The binding site on this gammaproteobacterial bifunctional adenosylcobalamin biosynthesis protein posed a problem of mixed chemistry. Nonpolar side chains lay among charged and polar ones, so a binder had to cover greasy surface without stranding groups that need water or a hydrogen-bond partner.

Target sequence: MKQLILGGARSGKSSLAESRAQQSAQNKNGTLHYVATALPFDDEMKQRIAHHKLQRGTGWIEHECPLNLPELICEFSSQDVVLVDCLTLWLNNWIFELGDDCCNERLEEQIELLVNAAAQSDATLIFVSNEVGMGIVPLGAVSRYFVDNAGRMNQKLATVCEQVTFVAAGLPLELKPQEGKR

The starting design, a helical minibinder of 94 residues: MSYEELFEEMKEEFNKLFREYEENPEMSYEEFEEKFINIYKKYMEKVEKKHKEESDGDSDEDDERLFKIMLRFLQVYIVFFLVFVDYVEDERNQ

Predicted complex (target, then binder):
């Protein structure tokens, strides 16, 4: 079972994703994993990421995976329930990592590796991502390059997920229904 | 002012605003968002102005590289803003 949860800032998407992951692990007596993609770029970001980890509490196996997400996904099995939070940060981490070498081709390579890893996985995967093209941030403030690639990533990942949920005002809207196929 | 000094100033202003929002549940999201956008615009303007002045003068390859790095850091704070507000909402709902 693979699902993608989309929403803007303060939509409730992370809370929904955590709740669904916990319920899935309880229902199948599975192992619950949290994959954090945040990469601290200053000491205060580092402290906030660490604080958020503590607020999540016990019951999660924690992973820090800012870049090599496709490889990590390949390590999980059918008893694993994996929450990836979030793809927005993951994509931006690659843009920063590639630096002057960043281009659409190299980003597409990473996106395809992620999509293929998700498609081939037997684990329960729950991905969180922002809809940045509908965001509150001024369009001129966010690189069109980032926005276009985030959109392509979300679109491609949605094709391999059985369920796609858009969250607005704390309310889920199912864009792709789970019709008992998997 | 050097790009490094601009970066440190920008970093402190963003983090001061993040701390203000974390510590003040009375501050509305709309007020926080407006302040964030104003800081972003302020530093985007400073970075663009510095780049333009150096393009009119004796700029070198290191100055162009630093300009690009500054733009990437501005994007980092934009993307982190999206996640940061979710962190604060999660904490407040506990």
């Amino acid at each position: 079972m693979k699902q993608l949860i989309l929403g803007g800032a303060r939509s409730g998407k992370s809370s929904l994703a955590e709740s669904r992951a916990q319920q899935s692990a309880q229902n199948k007596n599975g192992t619950l994993h949290y994959v954090a993609t945040a990469l601290p770029f200053d000491d205060e970001m580092k402290q906030r990421i660490a604080h958020h980890k503590l607020q999540r509490g016990t019951g999660w196996i924690e992973h820090e995976c800012p870049l090599n997400l496709p490889e990590l996904i390949c390590e999980f099995s059918s008893q694993d329930v994996v929450l990836v939070d979030c793809l927005t940060l993951w994509l931006n981490n690659w843009i920063f990592e590639l630096g002057d070498d960043c281009c659409n081709e190299r980003l597409e390579e990473q996106i395809e590796l992620l999509v293929n890893a998700a498609a081939q996985s037997d684990a329960t995967l729950i991905f969180v991502s922002n809809e940045v093209g509908m965001g509150i941030v001024p369009l001129g403030a966010v690189s069109r390059y980032f926005v276009d690639n985030a959109g392509r990533m979300n679109q491609k990942l949605a094709t391999v997920c059985e369920q796609v949920t858009f969250v607005a005002a704390g309310l889920p809207l199912e864009l792709k229904p789970q019709e008992g196929k998997r | 002012m050097s790009y490094e000094e601009l970066f440190e100033e920008m970093k402190e202003e963003f983090n001061k605003l993040f701390r203000e929002y974390e510590e003040n549940p009375e501050m509305s999201y709309e007020e926080f968002e407006e302040k964030f956008i104003n800081i972003y615009k302020k530093y985007m303007e400073k970075v663009e102005k510095k780049h333009k002045e150096e393009s009119d003068g004796d700029s070198d390859e290191d100055d162009e590289r630093l300009f690009k790095i500054m733009l990437r850091f501005l994007q980092v704070y934009i993307v982190f803003f999206l996640v940061f507000v979710d962190y604060v909402e999660d904490e407040r709902n506990q």

All structures and binding outcomes described here came from a structure prediction model, and none was measured.

## Candidate 1: Y40H

Y40H replaced a helix 2 tyrosine that only grazed target Gly140. The candidate scored level with the starting design, which remained the running best. The histidine found no lasting contact, suggesting that little was at stake in this exchange.

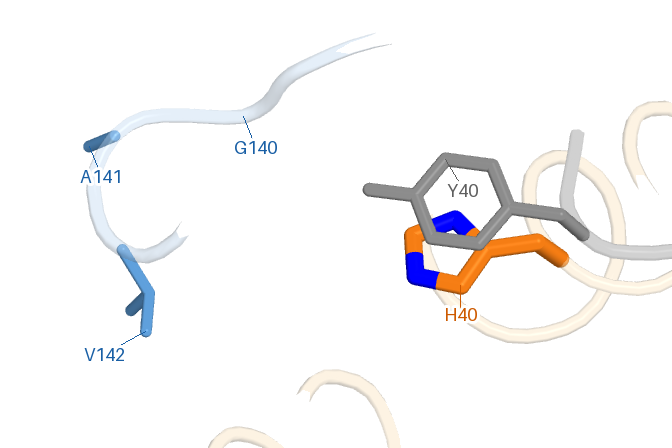
Y40H is shown near target Gly140, Ala141 and Val142, with the old side chain gray, the new one orange and target residues blue. These views use one predicted model apiece and draw its polar contacts as dashes; some don't hold up in repeat predictions, and the text doesn't count them.

## Candidate 2: E33Y+L82R

Binder Glu33, on helix 2, brushed target Ile136, while binder Leu82, on helix 3, rested against target Asn130. With E33Y+L82R, predicted affinity decreased sharply, and no reliable binding arrangement emerged. Burying arginine's charge may have been costly, although neither edit was tested alone.

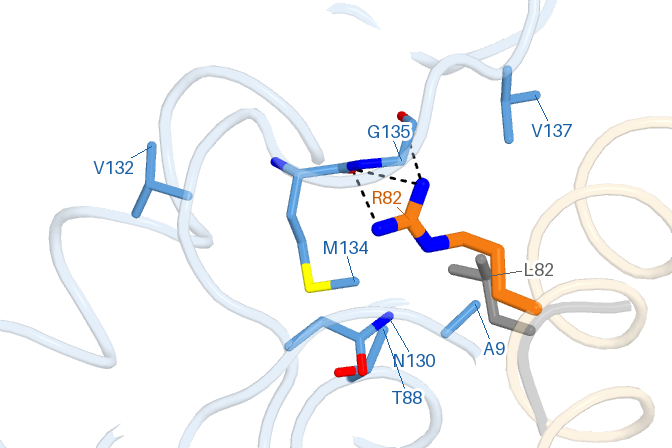
L82R is shown with target Thr88, Asn130, Val132 and Val137.

## Candidate 3: K11Y+Y40I

K11Y+Y40I changed a helix 1 lysine lying against target Asp42 and the tyrosine beside target Gly140. The pair underperformed in silico. The new tyrosine still met Asp42 and the isoleucine skimmed target Pro138, but binder Asn15 lost its hydrogen bond to Asp42. Removing a positive charge beside that acid possibly contributed.

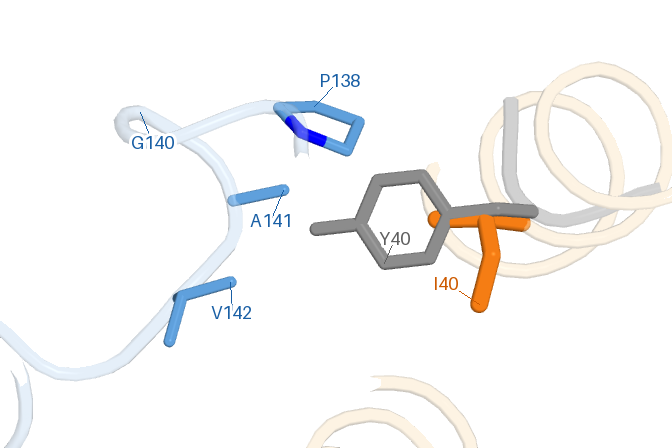
Y40I appears beside target Pro138, Gly140 and Val142.

## Candidate 4: E22W+E33Q

Before E22W+E33Q, binder Glu22 on helix 1 formed a salt bridge with target Arg48, and binder Glu33 lightly touched target Ile136. The calculation disfavored this candidate. Tryptophan reached target Met45, Arg48, Ile49 and His52, glutamine had no stable partner, and the binder shifted. The added surface apparently failed to repay the lost polar interactions.

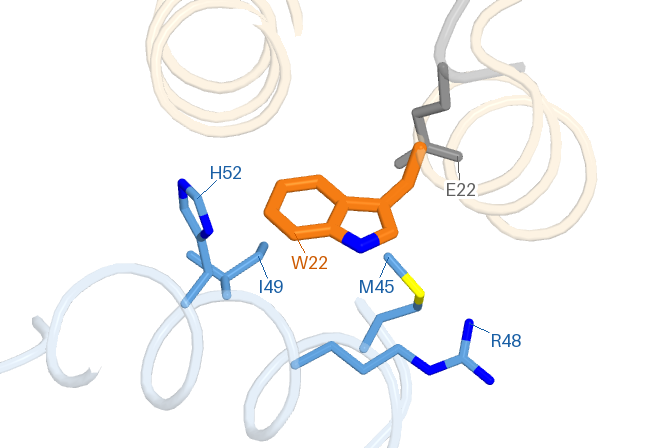
E22W is drawn with target Met45, Arg48, Ile49 and His52.

## Candidate 5: V79A

V79A shortened a helix 3 valine nestled among target Thr88, Leu89, Asn92 and Phe146. It scored below the running best. Alanine reached only Asn92, probably leaving space unfilled in this binding arrangement.

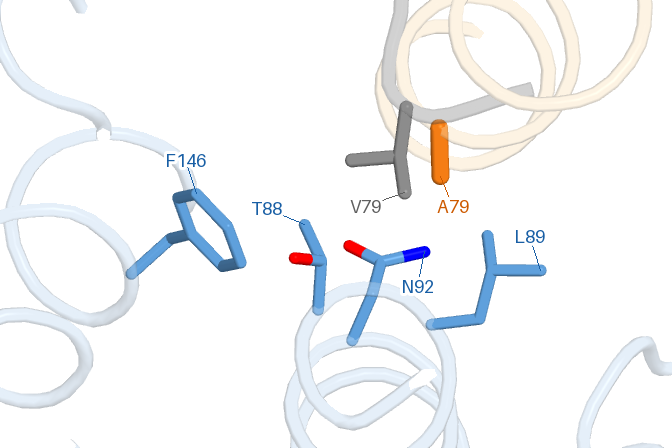
V79A is shown among target Thr88, Leu89, Asn92 and Phe146.

## Candidate 6: Q75L

Q75L replaced a helix 3 glutamine that leaned on target Phe146. Predicted affinity increased, and this candidate became the running best. Leucine kept that contact and added target Asn92, Ile95 and Val142. This largely nonpolar patch likely suited a hydrocarbon better than an amide, which gives up hydrogen bonds to water when buried.

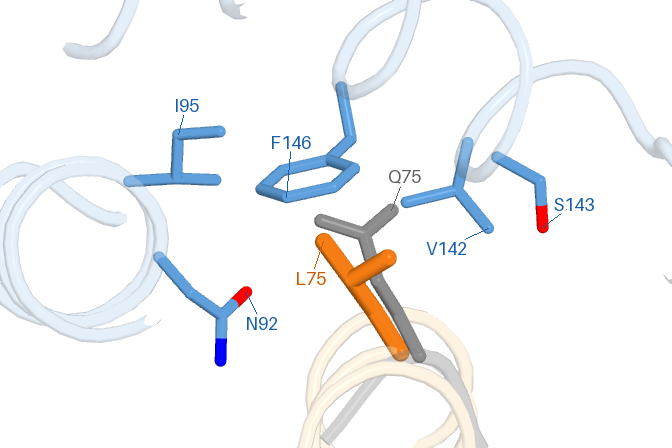
Q75L appears with target Asn92, Ile95, Val142 and Phe146.

## Candidate 7: V79A

V79A was applied to the design carrying Leu75, where the valine still touched target Thr88, Leu89, Asn92 and Phe146. Again it underperformed in silico. Alanine retained only Asn92, and a new contact between binder Leu82 and target Ile136 apparently did not compensate.

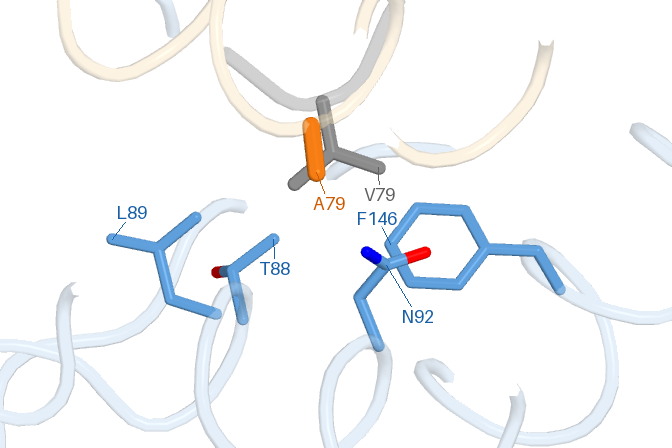
V79A is drawn beside target Thr88, Leu89, Asn92 and Phe146.

## Candidate 8: Y87V

Y87V removed a ring late in helix 3 that lay against target Ile49 and His52. The candidate scored far below the running best. Valine held on to His52 alone, suggesting that the position needed more reach. Its branching close to the backbone may also have suited the helix poorly.

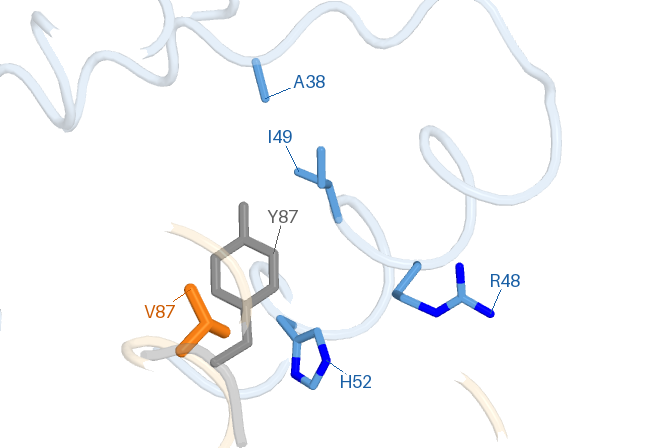
Y87V is shown with target Arg48, Ile49 and His52.

## Candidate 9: F18W

F18W enlarged the helix 1 ring resting on target Arg48. It outperformed the running best in silico and was carried forward with Q75L. Tryptophan met the same arginine, while binder Phe80, Leu82 and Val83 gained contacts with target Ile49, Val137 and Cys86, respectively. The broader, electron-rich ring plausibly offered a better cation–π partner.

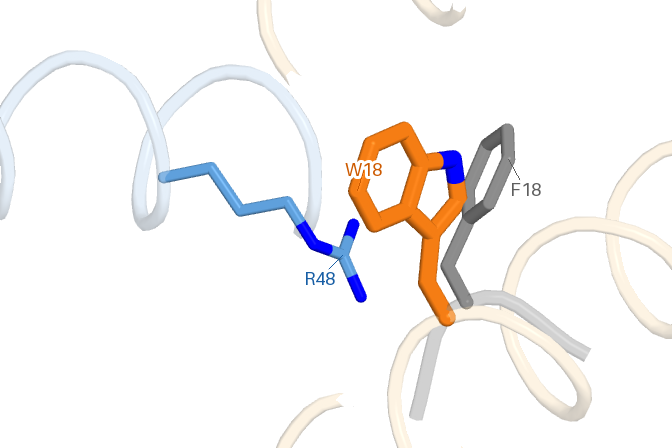
F18W appears next to target Arg48.

## Candidate 10: F80Y

F80Y added a hydroxyl to a helix 3 ring touching target Met45, Arg48 and Ile49. The calculation strongly disfavored it. Tyrosine sat instead among target Ala38, Leu39, Phe41, Met45 and Leu89, hydrogen bonding to the target's Leu39 backbone and Asn93. Binder Lys11 and Asn15 lost interactions with target Asp42, so satisfying the hydroxyl may have disturbed the wider interface.

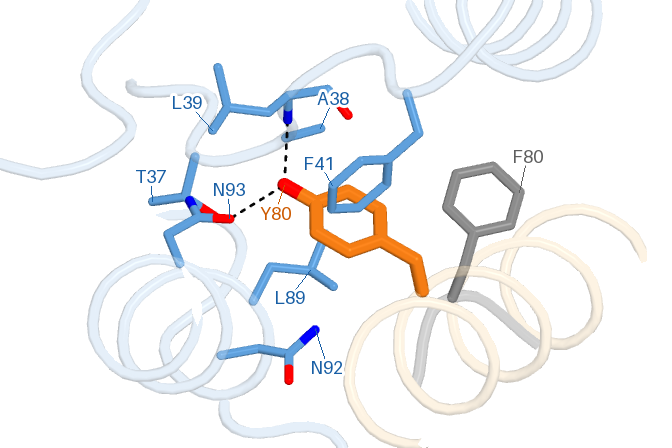
F80Y is shown among target Ala38, Leu39, Phe41, Leu89 and Asn93.

## Candidate 11: L82I

L82I moved the branch point of a helix 3 side chain contacting target Val137. Predicted affinity was essentially unchanged, and the edit was not kept. Isoleucine touched target Asn130 as well as Val137, and the two similar hydrocarbons seemed interchangeable here.

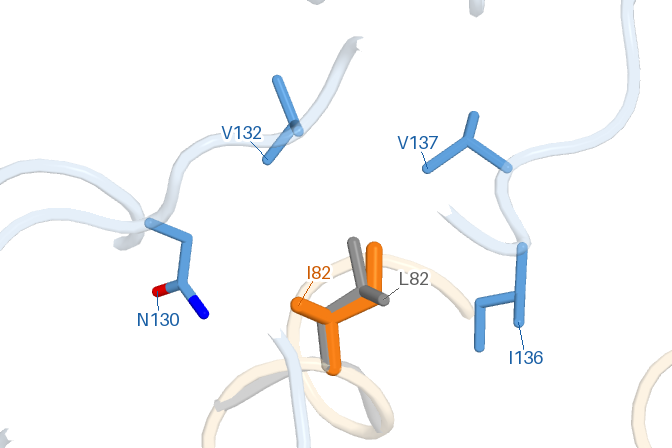
L82I is drawn with target Asn130, Ile136 and Val137.

## Candidate 12: L75P

L75P replaced the helix 3 leucine seated against target Asn92, Ile95, Val142 and Phe146. Predicted affinity decreased greatly. Proline touched only target Val142 and Ser143. Besides covering less of the patch, it probably strained the helix, since proline lacks a backbone amide hydrogen.

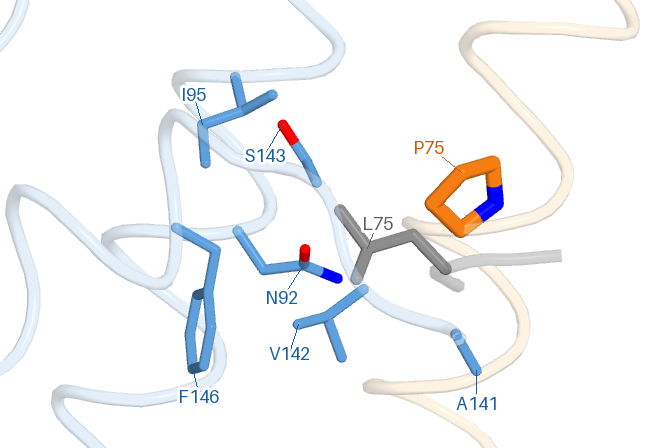
L75P appears among target Asn92, Ile95, Val142, Ser143 and Phe146.

## Candidate 13: F80A

F80A removed the helix 3 ring that met target Met45, Arg48 and Ile49. The candidate scored below the running best. Alanine contacted only target Phe41, and binder Asn15 lost its hydrogen bond to Arg48. A methyl group presumably could not replace the ring's nonpolar surface.

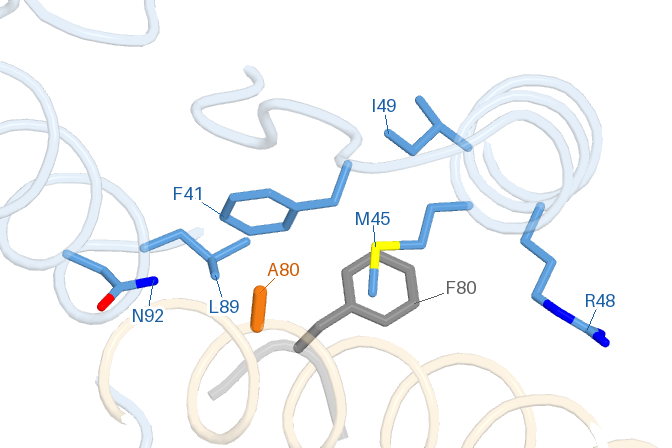
F80A is shown with target Phe41, Met45, Arg48 and Ile49.

## Candidate 14: F80Y+L82I

F80Y+L82I altered the phenylalanine against target Met45, Arg48 and Ile49 and the leucine against target Val137. The pair underperformed by a wide margin in silico. Isoleucine kept Val137, while tyrosine again hydrogen bonded to the target's Leu39 backbone and Asn93. Given the single edits, tyrosine was the likely cause.

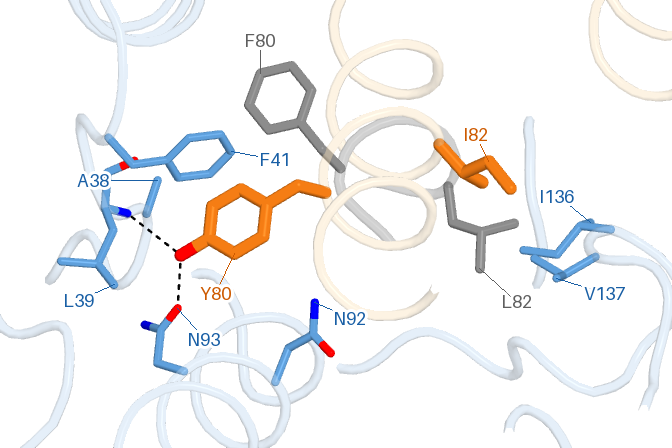
F80Y+L82I is drawn with target Leu39, Phe41, Asn93 and Val137.

## Candidate 15: F32I+V79A

F32I+V79A changed a helix 2 phenylalanine with no persistent target contact and the helix 3 valine, which now touched target Asn92 and Phe146. The calculation favored the pair, making it the running best. The binder shifted: alanine met target Phe41, binder Phe67 reached target Val142 and Tyr145, and binder Lys68 hydrogen bonded to the backbone of target Asp100.

Binder Ile32 also lacked a steady target partner, so contacts did not explain its role. The smaller side chains together perhaps let the binder settle differently. Neither edit could be credited alone, particularly as the earlier V79A candidates also lacked F18W.

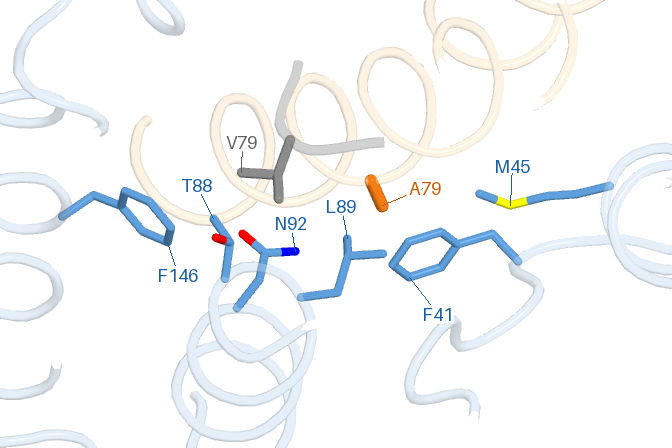
V79A is shown with target Phe41, Met45, Asn92 and Phe146.

## Candidate 16: F80Y

F80Y was made in the repositioned binder, whose phenylalanine lay against target Phe41 and Met45. It scored far below the running best. Tyrosine touched target Met45 and Leu89 and hydrogen bonded to the backbone of target Leu39. The binder moved again, and its Phe67 left target Val142 and Tyr145. Accommodating the hydroxyl once more seemed to cost contacts elsewhere.

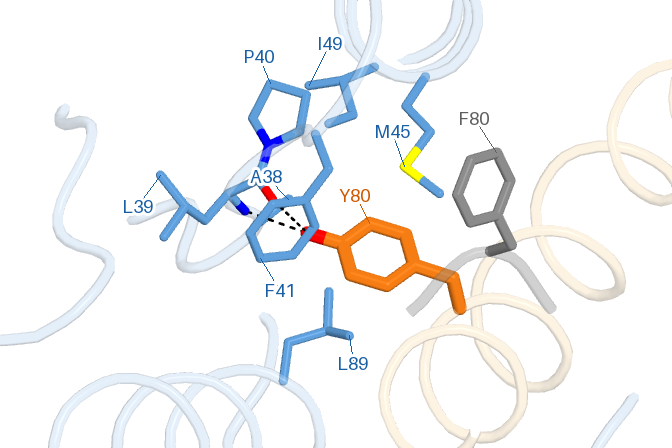
F80Y appears among target Leu39, Phe41, Met45 and Leu89.

## What the predictions favored

Candidate 15, carrying F18W+F32I+Q75L+A79 in place of the starting residues, was the overall best. It scored far above the starting design, with a confidently predicted interface.

Final sequence: MSYEELFEEMKEEFNKLWREYEENPEMSYEEIEEKFINIYKKYMEKVEKKHKEESDGDSDEDDERLFKIMLRFLLVYIAFFLVFVDYVEDERNQ

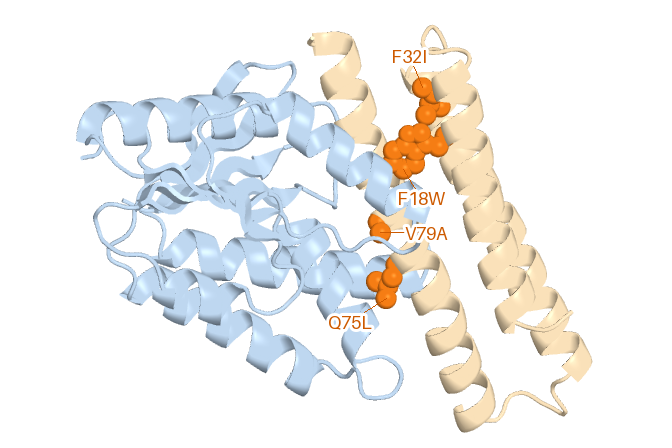
The final complex is shown with the target pale blue, the binder pale orange and side chains that differ from the start as orange spheres.

Helix 3 carried most of the modelled interface. The predictions favored leucine at binder position 75, against target Asn92, Ile95, Phe96 and Phe146, and phenylalanine at 80, against target Phe41 and Met45. They preferred tyrosine to valine at binder position 87, which ended beside target His51, and accepted either leucine or isoleucine at 82. On helix 1 they favored Trp18 against target Arg48, which binder Asn15 and Glu22 also held through a hydrogen bond and a salt bridge.

The calculation disfavored proline at binder position 75 and both tyrosine and alanine at 80, along with the paired edits that introduced Arg82 or removed Lys11 or Glu22. Alanine at 79 was favored only alongside Ile32 and Trp18. Overall, the predictions rewarded well-fitted nonpolar side chains flanked by polar partners for the target's charges, and new hydrogen bonds alone did not ensure a better design.